User: The target is the bacterial ATP-dependent RNA helicase HrpB C-terminal domain-containing protein.

Target sequence: MGRRVAIDYSGETPGIALRLQEMFGVTRHPTVGGQPLQVTLLSPAQRPVQVTMDIPGFWASSYGDVRKDMRGRYPRHPWPEDPTVADPTLRAKPRGT

Starting minibinder: AYEQELRIIRMNRKNFPKLRASFRARLRAQGLSEARVARLVRLQEKDHRRFMKLMRKKAKEEQ

In silico complex, binder last:
Amino acid sequence: MGRRVAIDYSGETPGIALRLQEMFGVTRHPTVGGQPLQVTLLSPAQRPVQVTMDIPGFWASSYGDVRKDMRGRYPRHPWPEDPTVADPTLRAKPRGT
Amino acid sequence: AYEQELRIIRMNRKNFPKLRASFRARLRAQGLSEARVARLVRLQEKDHRRFMKLMRKKAKEEQ
Repeated sequence: MGRRVAIDYSGETPGIALRLQEMFGVTRHPTVGGQPLQVTLLSPAQRPVQVTMDIPGFWASSYGDVRKDMRGRYPRHPWPEDPTVADPTLRAKPRGT
Repeated sequence: AYEQELRIIRMNRKNFPKLRASFRARLRAQGLSEARVARLVRLQEKDHRRFMKLMRKKAKEEQ
């Protein structure tokens, strides 16, 4: 779980950005004040991969294709087939934040 | 470099209709009004367009 992720209020909707692996195990989309946050999912190299307001929908519809790409580019990171039951501690080696 | 951005663009373009349909269905299942569903789906569409612009810009910058 991304404990140190600041919410960015500068855009049209409040948003957060964090690496894909930090969202493993998350099945409910995060909200602030009852409104879904705009979530920008990043690669291990912190490149944007996907923006979504619907994490469960992303897991169900798009993660498979994203997983194939990420496995090819970042083979040392775990990329579970089913991210909804994955342990959040499956992240690659932590870096200071 | 720009090949990563192009792949991300292609994946997001291919999958967005499924994401949109899934989001709409889930919002309705939660009991949200049609007006609120439509507003949230419009935000989803705006986010998608903004993301696609960003990725296209990044692909050009890495040529």

All structures and binding outcomes here are computed, and none has been tested experimentally.

The first candidate is Leu43Ala/Gln44Leu, in the binder's second helix. Leu43 rests against target Met53, which Gln44 only grazes. Say whether the pair raises binding.

Expert: It doesn't; it lowers predicted binding, so the start remains the baseline. Leu44 now lies against Met53, but Ala43 hardly reaches it. Binder Asp47 loses its hydrogen bond to target Gln38, while binder Gln4 gains contact with target Arg47. The new leucine may be a poor substitute for the old one, though the two changes can't be judged separately.

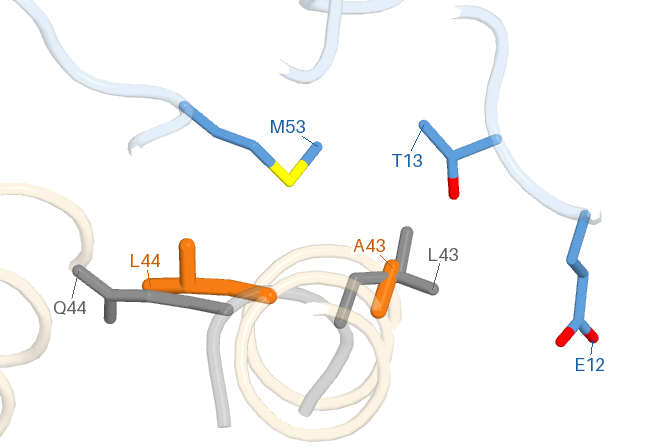
Leu43Ala/Gln44Leu, with old side chains gray, new ones orange, and target Glu12, Thr13 and Met53 blue. Throughout, dashed lines are the polar contacts of just the one model drawn; the text goes by what most predictions agree on, which may be fewer bonds.

User: Phe23, in the binder's first helix, lies against target Met53 and Asp54. Is Phe23Pro an improvement over the baseline?

Expert: No, it's predicted to be a large step backward, and Phe23 stays. The variant can't be placed reliably on the target. Proline removes the aromatic ring and lacks a backbone NH, so it probably disrupts both packing and helix.

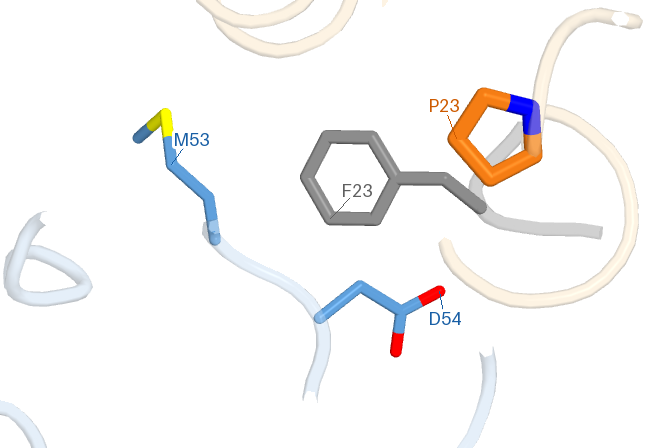
Phe23Pro laid onto the baseline's pose, beside target Met53 and Asp54.

User: Back to binder Leu43 and its contact with target Met53: what is the expected outcome of Leu43Phe?

Expert: Probably unchanged binding, so leucine stays. Phenylalanine also meets Met53, suggesting that either hydrophobic side chain can cover it.

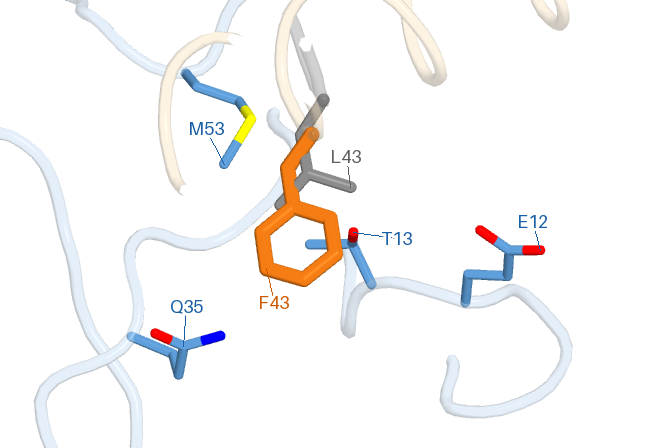
Leu43Phe near target Glu12, Thr13, Gln35 and Met53.

User: Binder Gln4, early in the first helix, touches target Arg73. Is Gln4Tyr tolerated without loss of affinity?

Expert: Yes, and predicted affinity even improves greatly, making this the baseline. Tyr4 leans on target Arg47 and hydrogen-bonds to the backbone of Arg47 and Pro48. Binder Arg26 gains packing against target Asp54, while binder Asn12 loses a hydrogen bond to target Gln50. The gain may come from a better fit against the Arg47 loop, though the contacts don't show which interaction matters.

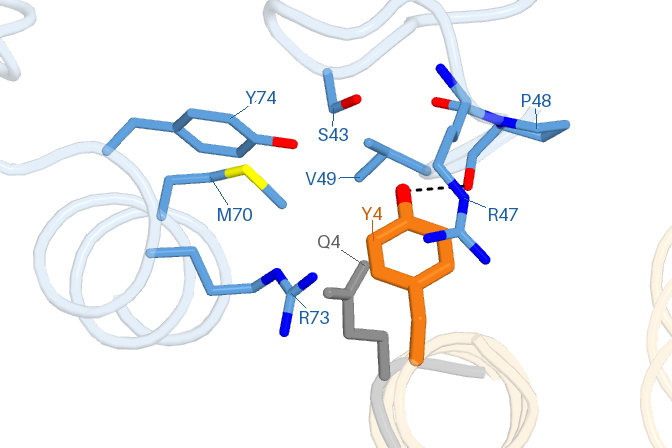
Gln4Tyr with target Arg47, Pro48, Arg73 and their neighbors.

User: In the binder's first helix, Arg26 forms a salt bridge with target Asp54 and touches Pro56. In the second, Met55 meets target Pro48. Say whether Arg26His/Met55Tyr raises binding.

Expert: It doesn't; modeled binding falls sharply, and neither change is kept. His26 scarcely reaches Asp54, while Tyr55 keeps the Pro48 contact and hydrogen-bonds to its backbone. Binder Asn12 regains its bond to target Gln50, and binder Asn15 loses one to target Asp65. Losing the salt bridge to a shorter, mostly neutral histidine is a plausible cause, but the tyrosine could contribute.

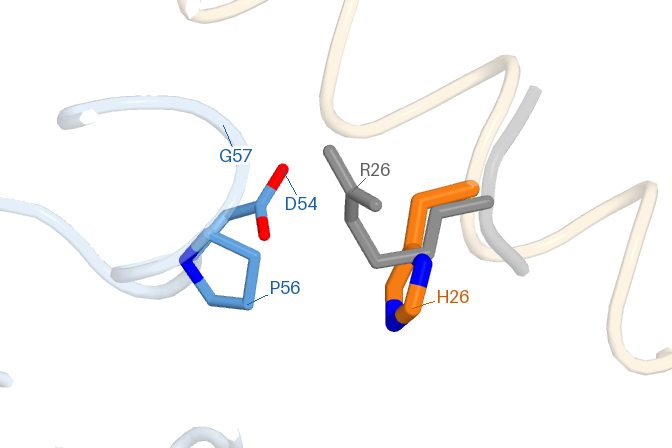
The Arg26His change beside target Asp54, Pro56 and Gly57.

User: Leu19, in the binder's first helix, sits against target Gly57 and Phe58. Is Leu19Asn an improvement?

Expert: No, it's predicted to be on par, so Leu19 stays. Asn19 hydrogen-bonds to target Ser61 and Ser62, but bonds vanish between binder Lys18 and the Ser61 backbone, and between the binder's Phe23 backbone and target Asp54. The gains and losses may cancel.

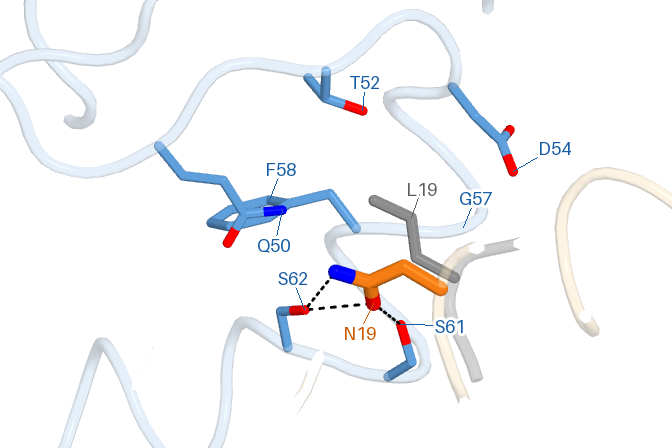
Leu19Asn among target Gly57, Phe58, Ser61 and Ser62.

User: Binder Glu5, in the first helix, forms a salt bridge with target Arg47. What is the expected outcome of Glu5Tyr?

Expert: Probably improved binding, and the change joins the baseline. Tyr5 only brushes Arg47 and the salt bridge is gone, so the contacts don't explain the gain.

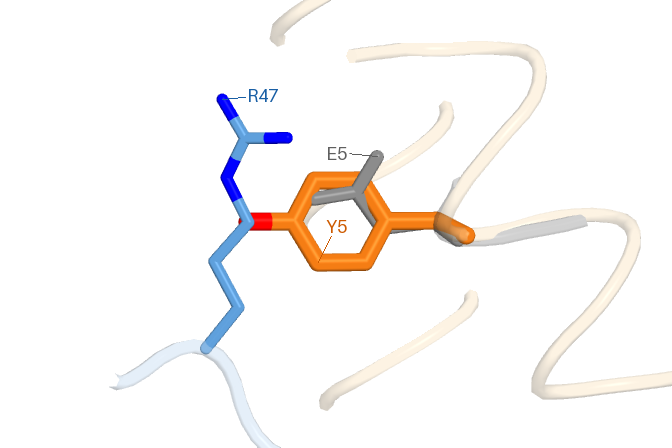
Glu5Tyr beside target Arg47.

User: Asp47, in the binder's second helix, touches and hydrogen-bonds to target Gln38. Is Asp47Gln tolerated without loss of affinity?

Expert: Yes, and computed affinity even improves, so it is carried forward. Gln47 lies against both Gln38 and target Met53, and binder Leu43 gains contact with target Thr13. A longer, uncharged side chain probably suits the edge of the hydrophobic methionine better than a carboxylate does.

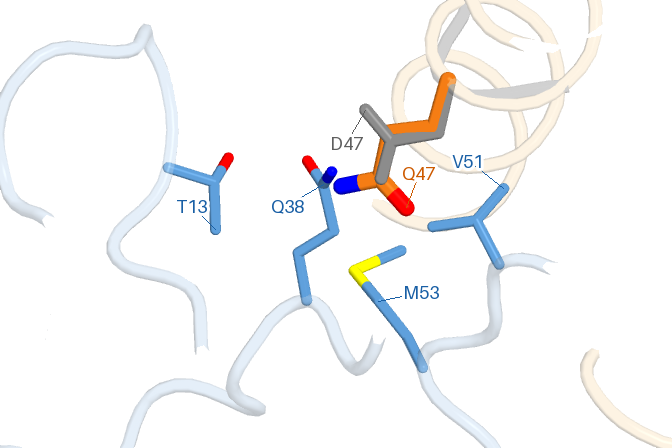
Asp47Gln with target Thr13, Gln38, Val51 and Met53.

User: Binder Phe51, in the second helix, spans target Pro48, Val49, Gln50 and Val51. Say whether Phe51Ile raises binding.

Expert: It doesn't; it lowers predicted binding, and Phe51 stays. Isoleucine reaches only Pro48 and Val51. Binder Tyr4 also loses its hydrogen bond to the target's Arg47 backbone, although binder Tyr5 settles against that arginine. In this baseline, the cost may come from thinner coverage of the strand combined with the disturbance at Tyr4.

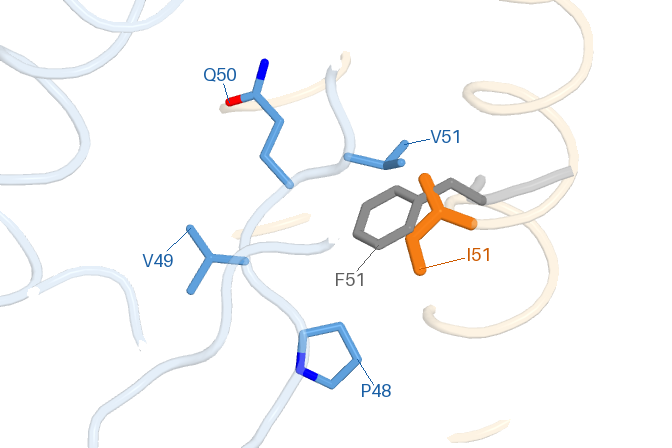
Phe51Ile against target Pro48, Val49, Gln50 and Val51.

User: Asn12, in the binder's first helix, hydrogen-bonds to the backbone of target Val49 and touches Gln50. Is Asn12Asp an improvement?

Expert: No, it's a predicted step backward and is dropped. Asp12 still touches Gln50 but loses the backbone bond. Asparagine's amide can donate a hydrogen bond and aspartate's carboxylate cannot, which likely matters beside this strand.

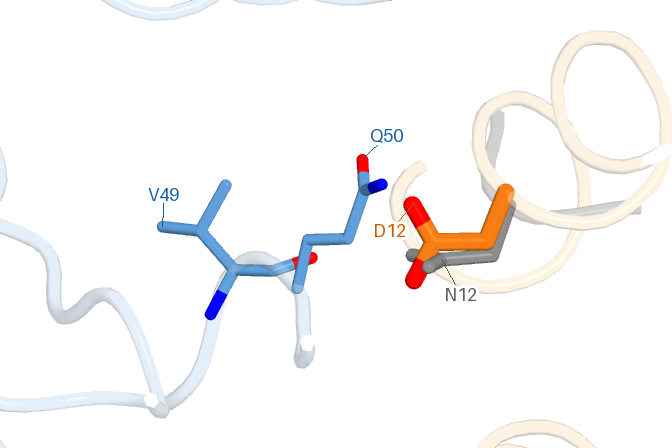
Asn12Asp beside target Val49 and Gln50.

User: Binder Arg7, in the first helix, forms a salt bridge with target Asp69 but sits near the target's positive Arg73. What should I expect from Arg7Ile?

Expert: Probably unchanged binding, so Arg7 remains. Ile7 makes only glancing contact with either residue, and binder Met11 loses touch with Asp69. Removing an attraction and a repulsion together may leave little net effect.

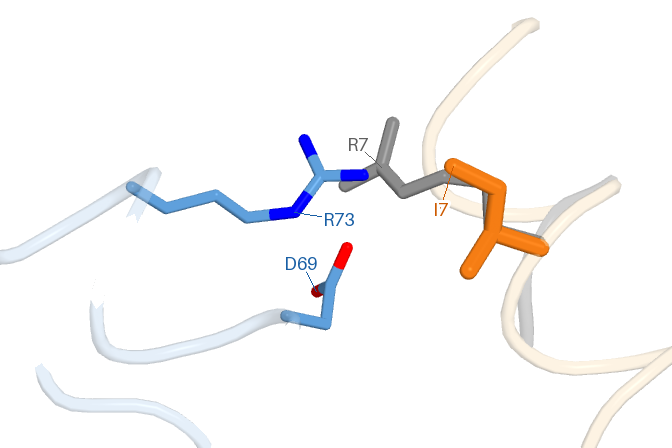
Arg7Ile near target Asp69 and Arg73.

User: Its neighbor in the binder, Ile8, rests on target Val49. Is Ile8Val tolerated without loss of affinity?

Expert: Yes, with predicted affinity unchanged, and the baseline keeps Ile8. Valine preserves the Val49 contact, although binder Leu43 slips away from target Thr13. The smaller branched side chain seems sufficient here.

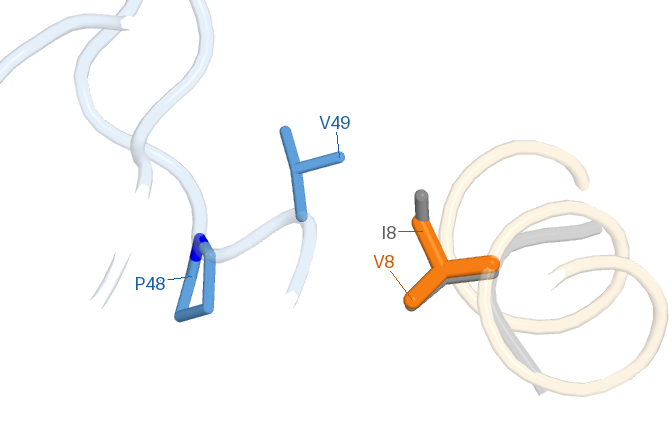
Ile8Val beside target Pro48 and Val49.

User: Arg36, in the binder's second helix, only skims target Gln35. Say whether Arg36Thr raises binding.

Expert: It doesn't; modeled binding is flat, and Arg36 stays. Thr36 has no consistent partner on the target, and binder Leu43 again loses target Thr13. The position is probably too peripheral to matter much.

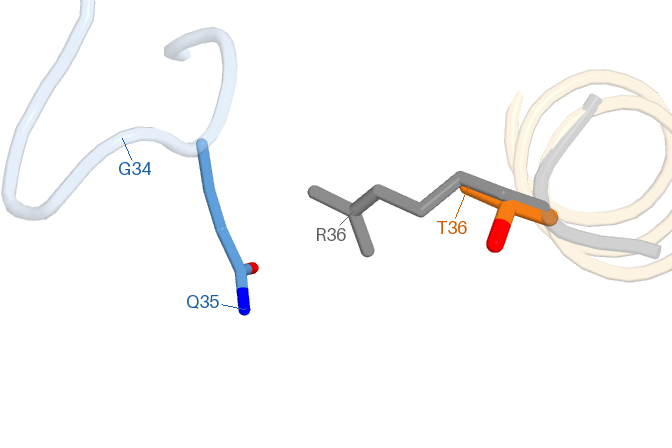
Arg36Thr near target Gly34 and Gln35.

User: In the baseline, binder Leu43 touches target Thr13 and Met53. Is Leu43Tyr an improvement?

Expert: No, it's a large step backward in predicted binding, so leucine stays. Tyr43 keeps both contacts and adds a hydrogen bond to Thr13, while binder Lys46 loses its packing against target Glu12. Those contacts hardly explain so large a drop. Since phenylalanine is tolerated in an earlier baseline, the hydroxyl may be costly to bury, or binder Gln47 may now leave less room for a ring.

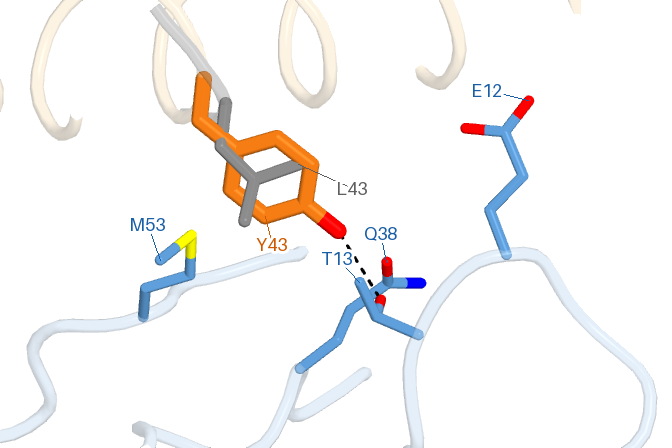
Leu43Tyr among target Glu12, Thr13, Gln38 and Met53.

User: Ala1, at the binder's tip, grazes target Arg47, and Met11, in its first helix, lies on target Asp65, Val66 and Asp69. What is the expected outcome of Ala1Ser/Met11Ile?

Expert: Probably improved binding, and both changes enter the baseline. Ser1 still only grazes Arg47, while Ile11 keeps Asp65 and Val66. Binder Lys14 gains packing against Asp65, and binder Lys18 hydrogen-bonds to the backbone of target Ala60. The more compact isoleucine may help the binder settle along this target helix, but neither change can be credited alone.

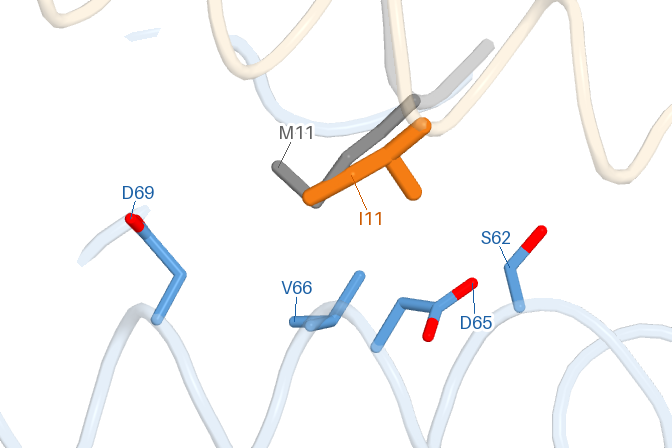
The Met11Ile change with target Ser62, Asp65, Val66 and Asp69.

User: Binder Phe51 still covers target Pro48 through Val51. On this baseline, is Phe51Ile tolerated without loss of affinity?

Expert: Yes, this time computed affinity is about unchanged, though Phe51 is retained. Ile51 touches only target Val51, binder Tyr5 gains contact with target Arg47, and binder Lys14 loses its packing against target Asp65. Binder Tyr4 keeps its backbone bonds here, which might contribute to the difference. The ring's value seems to depend on the surrounding sequence.

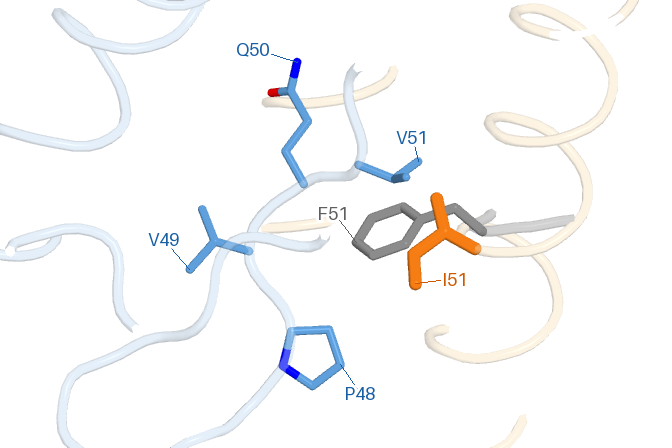
Phe51Ile in the later baseline, beside target Pro48, Val49, Gln50 and Val51.

User: Binder Tyr4 touches target Arg47 and Arg73 and hydrogen-bonds to the backbone of Arg47 and Pro48. Say whether Tyr4Ala raises binding.

Expert: It doesn't; predicted binding is flat, and Tyr4 stays. Ala4 loses the hydrogen bonds but still meets Arg47, and binder Tyr5 and Ile8 now touch that arginine too. These neighbors may compensate, so the tyrosine's bonds look dispensable in this setting despite the earlier gain over glutamine.

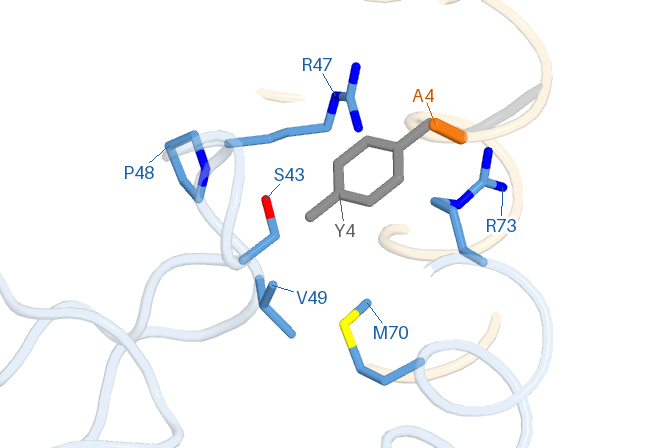
Tyr4Ala with target Arg47, Pro48, Arg73 and their neighbors.

User: Ser22, in the binder's first helix, lightly touches target Asp54 and Gly57. Is Ser22His an improvement?

Expert: No, it's modeled as on par and isn't adopted. His22 hydrogen-bonds to Asp54 and rests against target Pro56 and Gly57. Binder Arg26 gains a bond to the target's Met53 backbone but leaves Pro56, and binder Lys46 loses packing against target Glu12. The histidine appears to redistribute contacts with little net benefit.

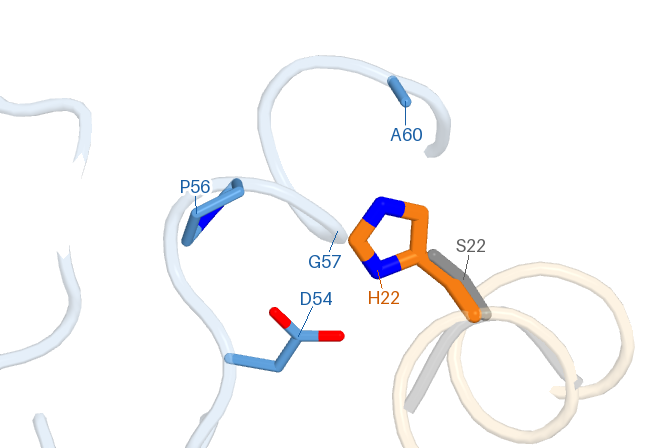
Ser22His near target Asp54, Pro56, Gly57 and Ala60.

User: Which candidate is best overall, and what does this target want from a binder?

Expert: The best carries Ala1Ser/Gln4Tyr/Glu5Tyr/Met11Ile/Asp47Gln. It is predicted to bind far better than the start, with a confidently modeled interface.

Its sequence: SYEYYLRIIRINRKNFPKLRASFRARLRAQGLSEARVARLVRLQEKQHRRFMKLMRKKAKEEQ

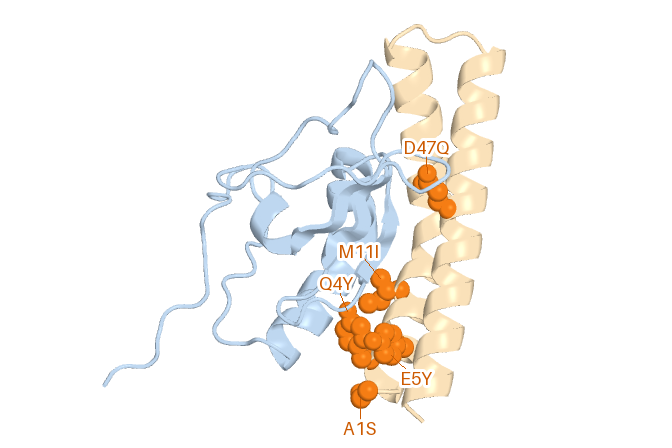
The whole final complex, with the target pale blue, the binder pale orange, and side chains that differ from the start as orange spheres.

Along the binder's first helix, the predictions favor tyrosines at 4 and 5, near target Arg47, although alanine can serve at 4 once the other changes are present. They favor a branched hydrophobic residue at 8 against target Val49, and a hydrogen-bond donor, asparagine, at 12 for that residue's backbone. Binder Ile11 is favored in company with Ser1. Farther along, the models retain binder Phe23 over target Met53 and binder Arg26 paired with target Asp54.

On the second helix, they favor a hydrophobic residue such as leucine at 43 and neutral glutamine at 47, both against target Met53. Phenylalanine is the safer choice at 51, across the target's strand, since isoleucine at best matches it.

The predictions argue against proline at binder position 23, aspartate at 12, tyrosine at 43, and the pairs Arg26His/Met55Tyr and Leu43Ala/Gln44Leu. Positions 7, 19, 22 and 36 accept the changes tried without benefit. An added hydrogen bond is no assurance of better predicted binding, so weigh each one against the contacts it displaces.